Interviewer: The target is a MafI family immunity protein from Bacillota: MNMDIILDIAKRIKLPTKDIELIGEYLEYREWGIAFEVLCSAIEYDKIQISLVDYSEIKQIGEYMEMDKELWEVFKI

The starting binder is a nanobody, numbered sequentially along its chain: QVQLQESGGGLVQSGGSLRLSCAASRNISSLFIIGWYRQAPGNQRELVASISRRGYASYVDSVKGRFTISRDIAENTVYLQMNSLNPEDTAVYYCKGTDRRRGDLDEYWGKGTQVTVSS

Modelled complex:
Amino acid sequence: MNMDIILDIAKRIKLPTKDIELIGEYLEYREWGIAFEVLCSAIEYDKIQISLVDYSEIKQIGEYMEMDKELWEVFKI
Amino acid sequence: QVQLQESGGGLVQSGGSLRLSCAASRNISSLFIIGWYRQAPGNQRELVASISRRGYASYVDSVKGRFTISRDIAENTVYLQMNSLNPEDTAVYYCKGTDRRRGDLDEYWGKGTQVTVSS
């Protein structure tokens, strides 16, 4: 799985600019877990509207990296 | 507003250890990410290690296995344990806090603490 998808999703769902920049920084250091946490935390905190397709992709990434499912299960679809 | 104060820097011989501390003026459990950056003369400031609110620690490759980031919520402090130091670790080390605000991120920096590793 190519972790640049975390940044692609962030841009597609229009996260705030500073969140997109922070995700990009962590991906450059290959710190994929924190990059994913930035994505999920931004969605939750700013209540960003996402589609079922977006949710499914985020869930797949989180499961692939074996991260805490609470990171994405708090989203309201 | 958050004030961050680093301490624990100094002179150490190659192979030695140091523990840096970053004391925060506000409850650190409320900060989204706290991290350590370093800057050697003539270089850009670079990431060293981070710890998220959920406790996920991350490290750049050059320090993995040698450095450990941790936090003590009761003492309101984040630590960087640095082992097996070498002269390339010589830098000013800065603590950075990141907090969420609606649609934005606030960033806070400490003043830095010098770490010098002699050969």

Where do they meet?

Designer: On a mostly helical target surface, where L22, Y26, I34 and V38 offer hydrophobic contact among acids such as D19, E31, E37 and D68. The structures and binding effects discussed here are computed, not measured.

Interviewer: Each trial alters binder residues in the incumbent, the best design so far, and the partners we name are the target's. What about F to Y at position 32 in CDR1 and R to Q at 53 in CDR2?

Designer: F32 rests against E37, V38 and S41, while R53 grazes E37. The pair scores below the start. Y32 hydrogen-bonds to the V38 backbone, but binder Y56 loses E37, M67 and D68, which may outweigh that.

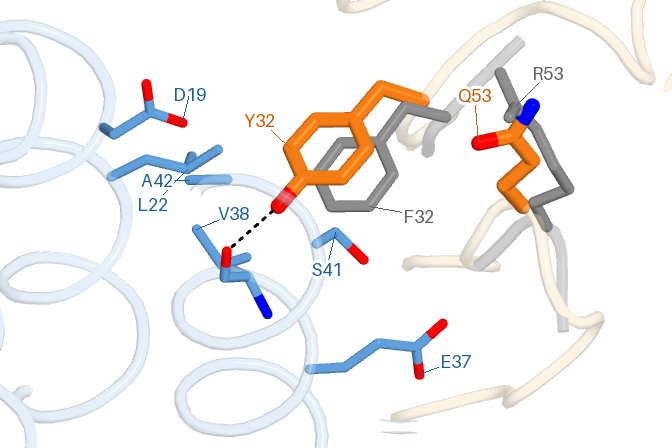
F to Y at 32 and R to Q at 53 near target E37, V38 and S41, with old side chains gray, new ones orange and target residues blue. The close-ups each come from a single predicted structure, whose polar contacts are dashed; a bond that most other predictions lack is treated as absent in the text.

Interviewer: And S to Y at position 50 with R to Q at 54, both in CDR2?

Designer: S50 hydrogen-bonds to Y26; R54 touches E37 and L71 and forms a salt bridge with D68. The predicted loss is large, with no reliable placement. Crowding at 50 or lost charge at 54 could be responsible.

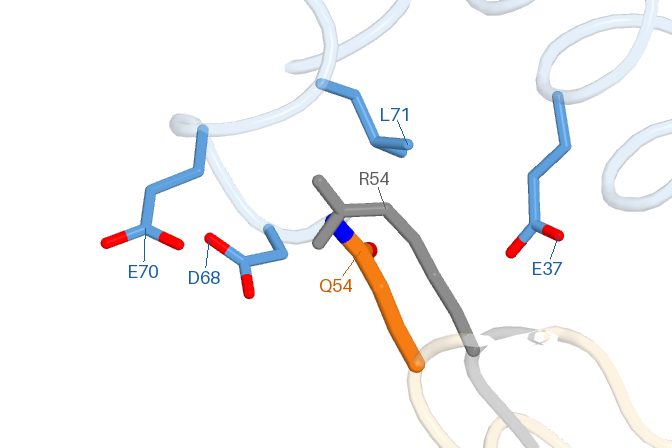
R to Q at 54, with target E37, D68, E70 and L71.

Interviewer: What about just S to G at position 50?

Designer: That removes the hydroxyl bonded to Y26, and it ranks lower. Glycine only skims Y26 and I34, suggesting the serine's contact matters.

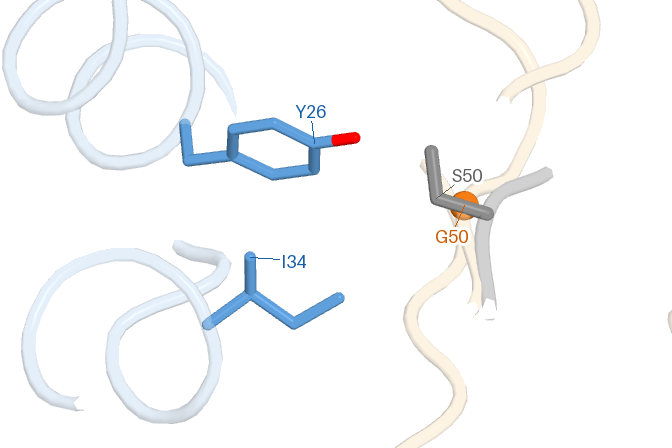
S to G at 50, with target Y26 and I34.

Interviewer: Suppose Y to A at position 56, S to E at 58 and, in CDR3, G to K at 103?

Designer: Y56 meets E37, M67 and the D68 backbone; S58 lies against E31 and I34; G103's backbone bonds to D46. This comes out far behind in the prediction, without a dependable pose. An acid beside E31 is one suspect among the three changes.

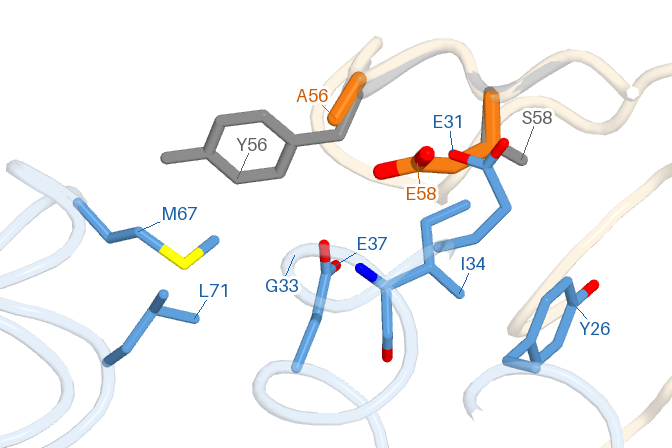
Y to A at 56 and S to E at 58, overlaid on the earlier pose near target E31, I34, E37 and M67.

Interviewer: How does Y to R at position 56 fare alone?

Designer: It replaces the ring touching E37 and M67, ranks higher, and becomes the incumbent. R56 keeps both partners and adds G33 and I34, though the D68 bond goes. A long, positive side chain plausibly suits this acidic neighborhood, even without a salt bridge.

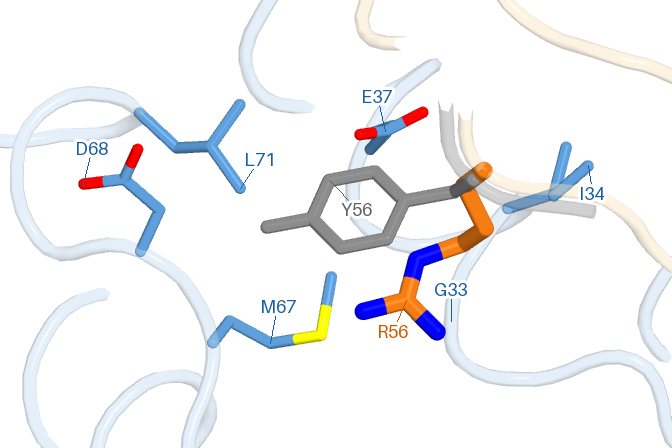
Y to R at 56, with target G33, I34, E37 and M67.

Interviewer: In CDR3, T to Y at position 98, R to K at 101 and L to I at 105?

Designer: T98 has no lasting partner, R101 brushes Y45 and D46, and L105 contacts K18, D19 and L22. Together they bring a predicted gain and are carried forward. I105 gives up L22, but Y98 and binder F32 now reach it. Better coverage of that leucine may help, though no substitution is isolated.

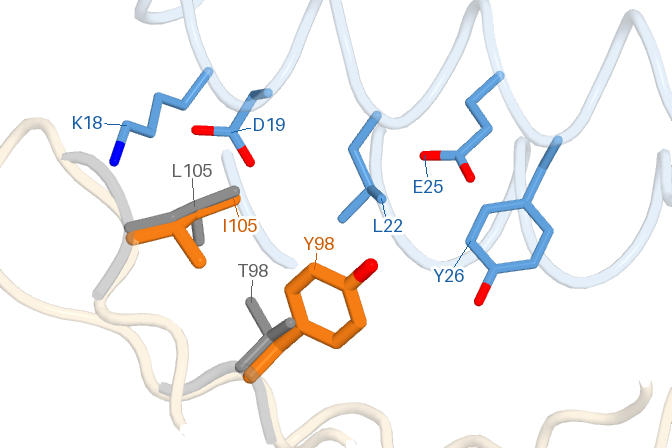
L to I at 105 and T to Y at 98, with target K18, D19 and L22.

Interviewer: R to S at position 102 with G to I at 103?

Designer: R102 is marginal to Y45 and D46, while G103 makes its backbone bond to D46. The variant scores far below the incumbent. That bond disappears and binder D104 sits near the like-charged D19, so the loop may need glycine's flexibility.

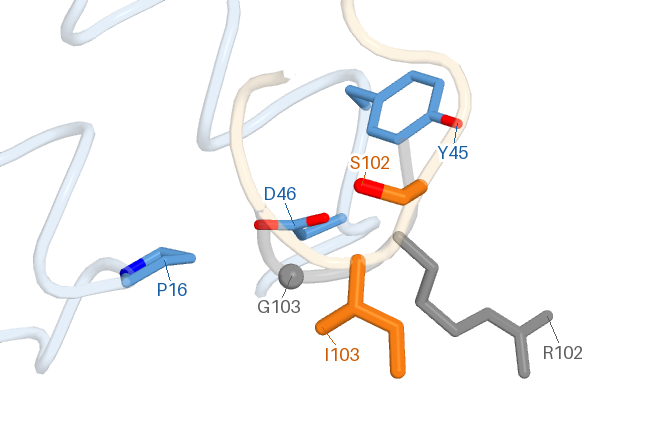
G to I at 103 and R to S at 102, with target P16, Y45 and D46.

Interviewer: Take R to W at position 54, S to R at 58 and E to D at 107.

Designer: R54 now pairs with D68 and E70, S58 touches E31 and I34, and CDR3's E107 has no regular contact. This is expected to be a much weaker binder. R58 gains a salt bridge to E31, but W54 forfeits arginine's, and backbone bonds to Y29 and E31 vanish. Lost charge and crowding may both contribute.

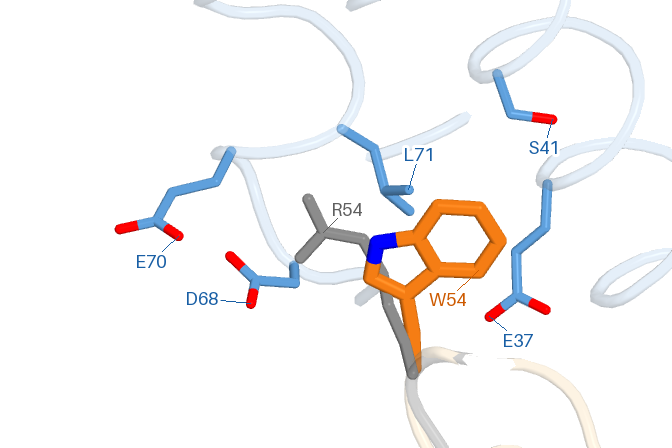
R to W at 54, with target E37, S41, D68, E70 and L71.

Interviewer: And S to W at position 58 with R to Y at 100?

Designer: S58 sits by E31 and I34. R100, in CDR3, bridges to D19, hydrogen-bonds to S41 and the V38 backbone, and lies along A42 and Y45. The result ranks far lower. Y100 keeps much of that packing but no salt bridge. With W58, the backbone bonds to Y29 and E31 again go, hinting that bulk there displaces the binder.

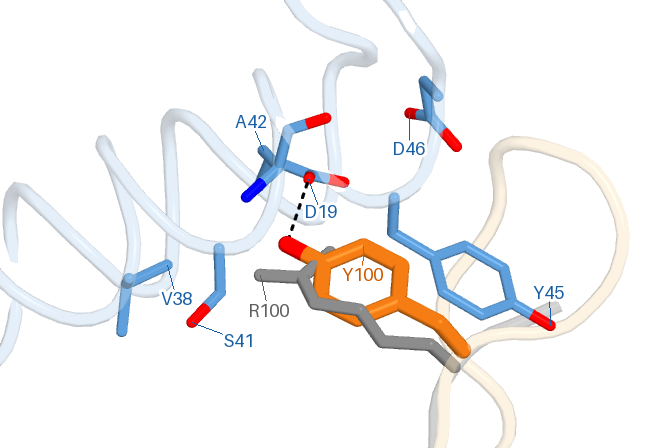
R to Y at 100, with target D19, V38, S41, A42 and Y45.

Interviewer: S to T at position 58 and Y to F at 59?

Designer: S58 contacts E31 and I34, and Y59 bonds to E31 through its backbone. The prediction is about level, so the incumbent stays. Those contacts persist, as one might expect when 58 stays small and 59 uses its main chain.

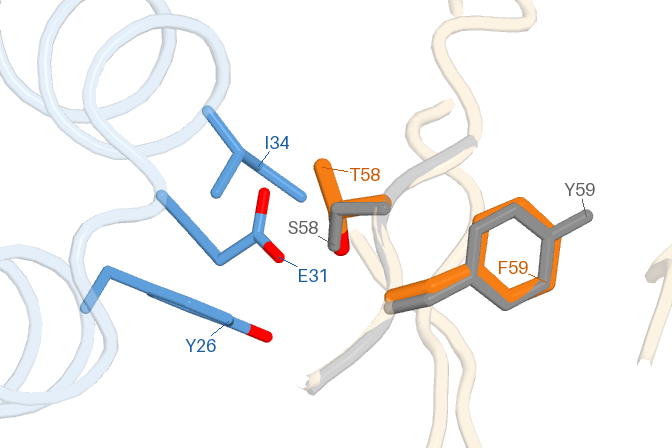
S to T at 58 and Y to F at 59, with target Y26, E31 and I34.

Interviewer: What of S to T at position 50?

Designer: Serine's partner is Y26. The two designs roughly tie, and serine stays. Threonine preserves the hydrogen bond and adds I34, while binder V60 loses Y29. Either small hydroxyl seems adequate.

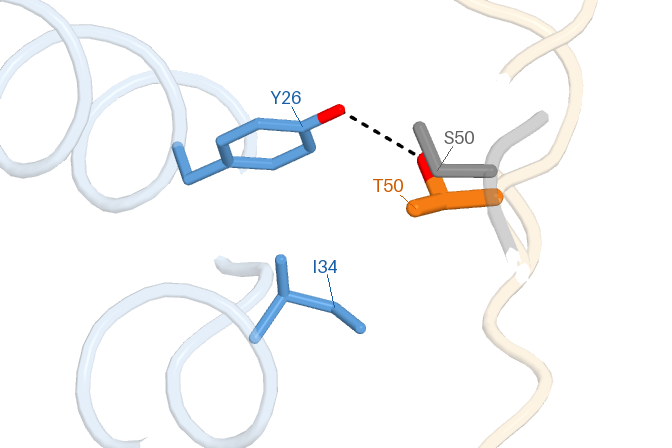
S to T at 50, with target Y26 and I34.

Interviewer: F to Y at position 32, now with K to G at 101?

Designer: F32 leans on L22, and K101 grazes Y45 and D46. This comes out behind in the prediction. Y32 bonds to D19 and the V38 and A42 backbones, while binder R100 loses its bonds to V38 and S41. Tyrosine may compete with that arginine, though it is never tested alone.

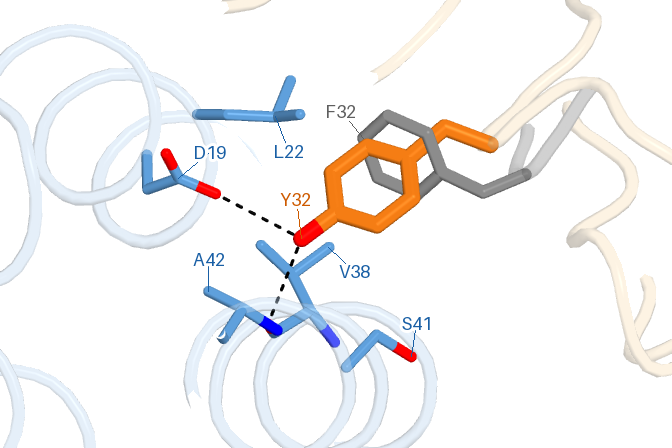
F to Y at 32, with target D19, L22, V38, S41 and A42.

Interviewer: G to V at position 103 and I to T at 105?

Designer: G103 bonds to D46; I105 rests against K18 and D19. They give a large predicted loss. V103 loses steady contact and T105 scarcely reaches its partners. Branching at 103 or a more polar 105 could unseat the loop.

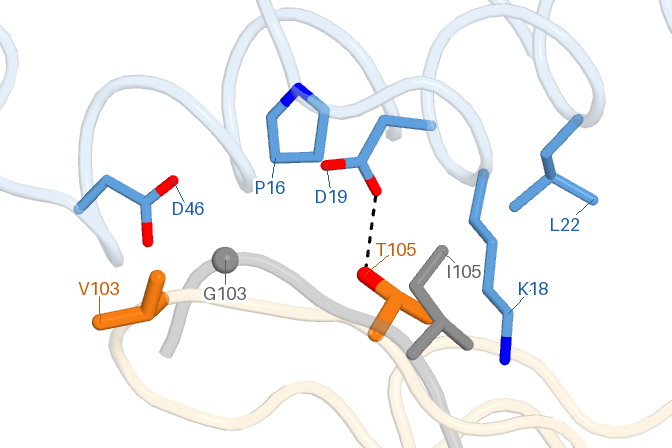
I to T at 105 and G to V at 103, with target K18, D19 and D46.

Interviewer: S to T at position 52 and D to E at 99?

Designer: S52, in CDR2, hydrogen-bonds to E37, and D99 has no stable partner. The pair scores above the incumbent and replaces it. T52 keeps the bond and nestles against I34 and E37, while E99 stays unengaged. The added methyl is a plausible contributor, but the changes are not separated.

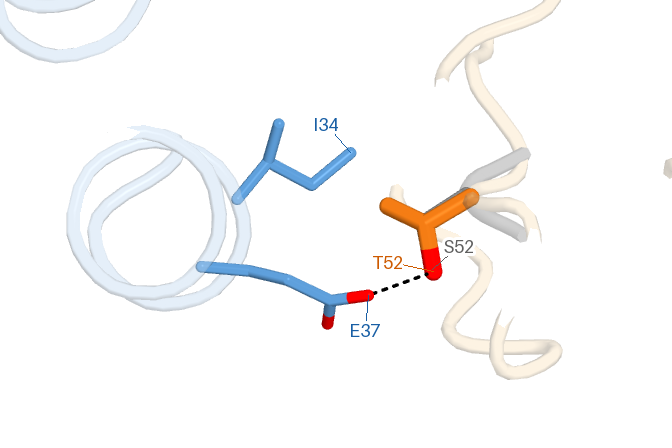
S to T at 52, with target I34 and E37.

Interviewer: D to G at position 104?

Designer: D104, in CDR3, forms a salt bridge with K18. The glycine version is expected to be a weaker binder. The bridge goes, as does binder I105's backbone bond to K18, suggesting the aspartate secures this stretch.

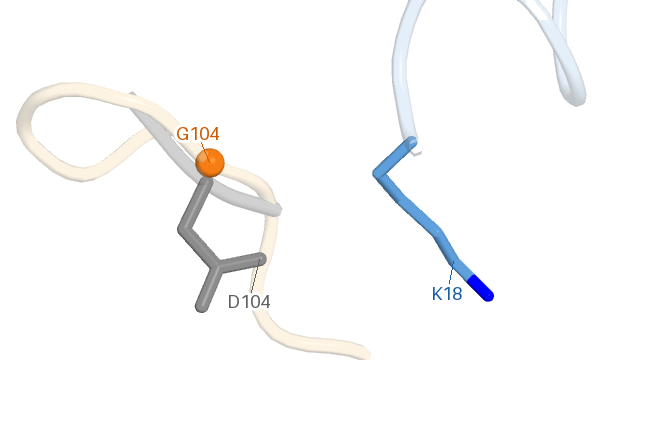
D to G at 104, with target K18.

Interviewer: S to L at position 58, Y to M at 98 and D to N at 104?

Designer: S58 now hydrogen-bonds to E31, Y98 covers L22, and D104 pairs with K18. The combination ranks lower. M98 retains L22, but N104 hardly meets K18. L58 reaches Y26 and Y29, yet the backbone bonds to Y29 and E31 are lost, echoing the other bulky replacements there.

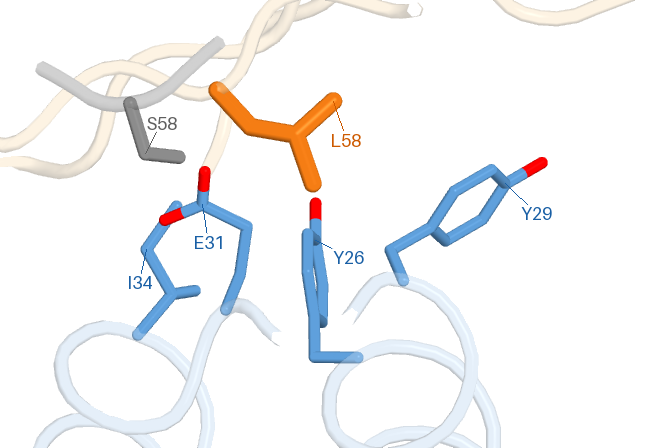
S to L at 58, with target Y26, Y29, E31 and I34.

Interviewer: Y to H at position 98 with E to R at 99?

Designer: Y98 touches L22, and E99 touches nothing consistently. It is a predicted loss. H98 still meets L22, R99 finds no partner, and binder Y59 loses its E31 bond. The contacts leave the cause unclear.

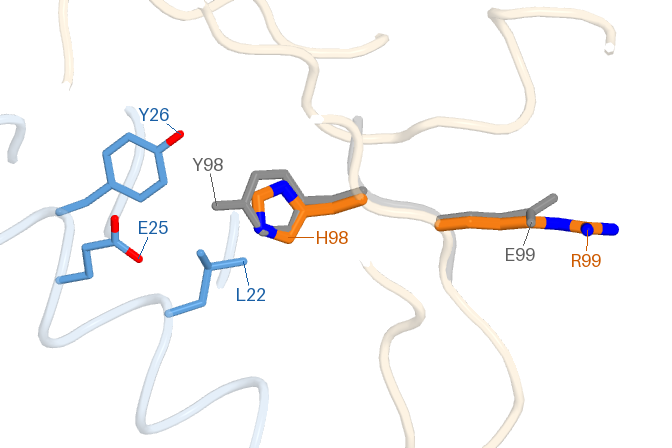
Y to H at 98 and E to R at 99, with target L22, E25 and Y26.

Interviewer: F to L at position 32, I to L at 33 and D to A at 104?

Designer: F32 contacts L22, I33 contacts Y26, and D104 holds K18. This scores far below the incumbent. L32 shifts to V38, L33 spreads across L22, Y26 and I34, and A104 disengages. The missing salt bridge probably contributes, with the CDR1 changes perhaps adding to the cost.

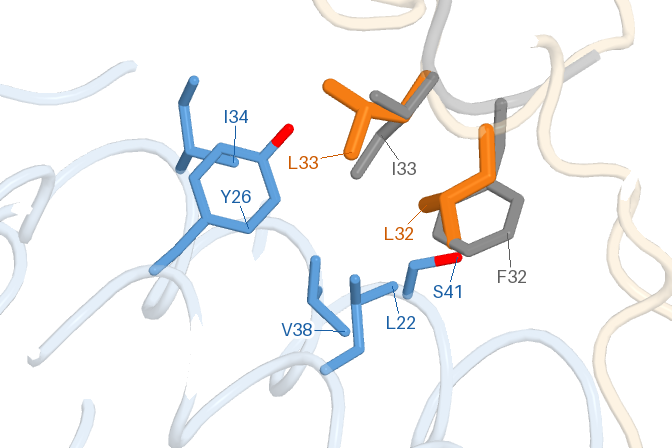
I to L at 33 and F to L at 32, with target L22, Y26, I34 and V38.

Interviewer: Which design is best overall?

Designer: The one carrying T52, R56, Y98, E99, K101 and I105, which ranks far above the start and has a confidently modelled interface: QVQLQESGGGLVQSGGSLRLSCAASRNISSLFIIGWYRQAPGNQRELVASITRRGRASYVDSVKGRFTISRDIAENTVYLQMNSLNPEDTAVYYCKGYERKRGDIDEYWGKGTQVTVSS

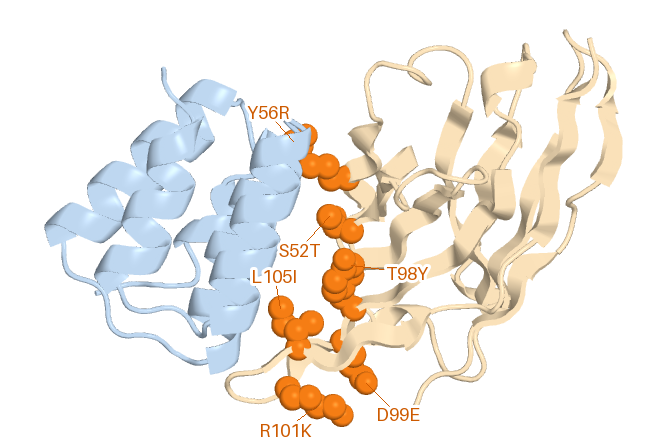
The final complex, with the target pale blue, the binder pale orange and side chains differing from the start as orange spheres.

Interviewer: So what does this target want?

Designer: The predictions favor matched charges around a hydrophobic center: binder R54 facing D68 and E70, R100 facing D19, D104 facing K18, and R56 lying along I34 and M67. They favor F32 and Y98 over L22, I33 against Y26, and hydrophobic I105 beside K18. Small hydroxyl side chains suit 50, 52 and 58, and glycine suits 103. Binder framework residues Y37, L47, V60 and D61 also contact the target, but go untested.

Designs fare worse when they carry bulk at 50, 58 or 103, tyrosine at 32, or a neutral residue at 54, 100 or 104. Apart from the loss of D104, those warnings rest on combined substitutions and are less certain.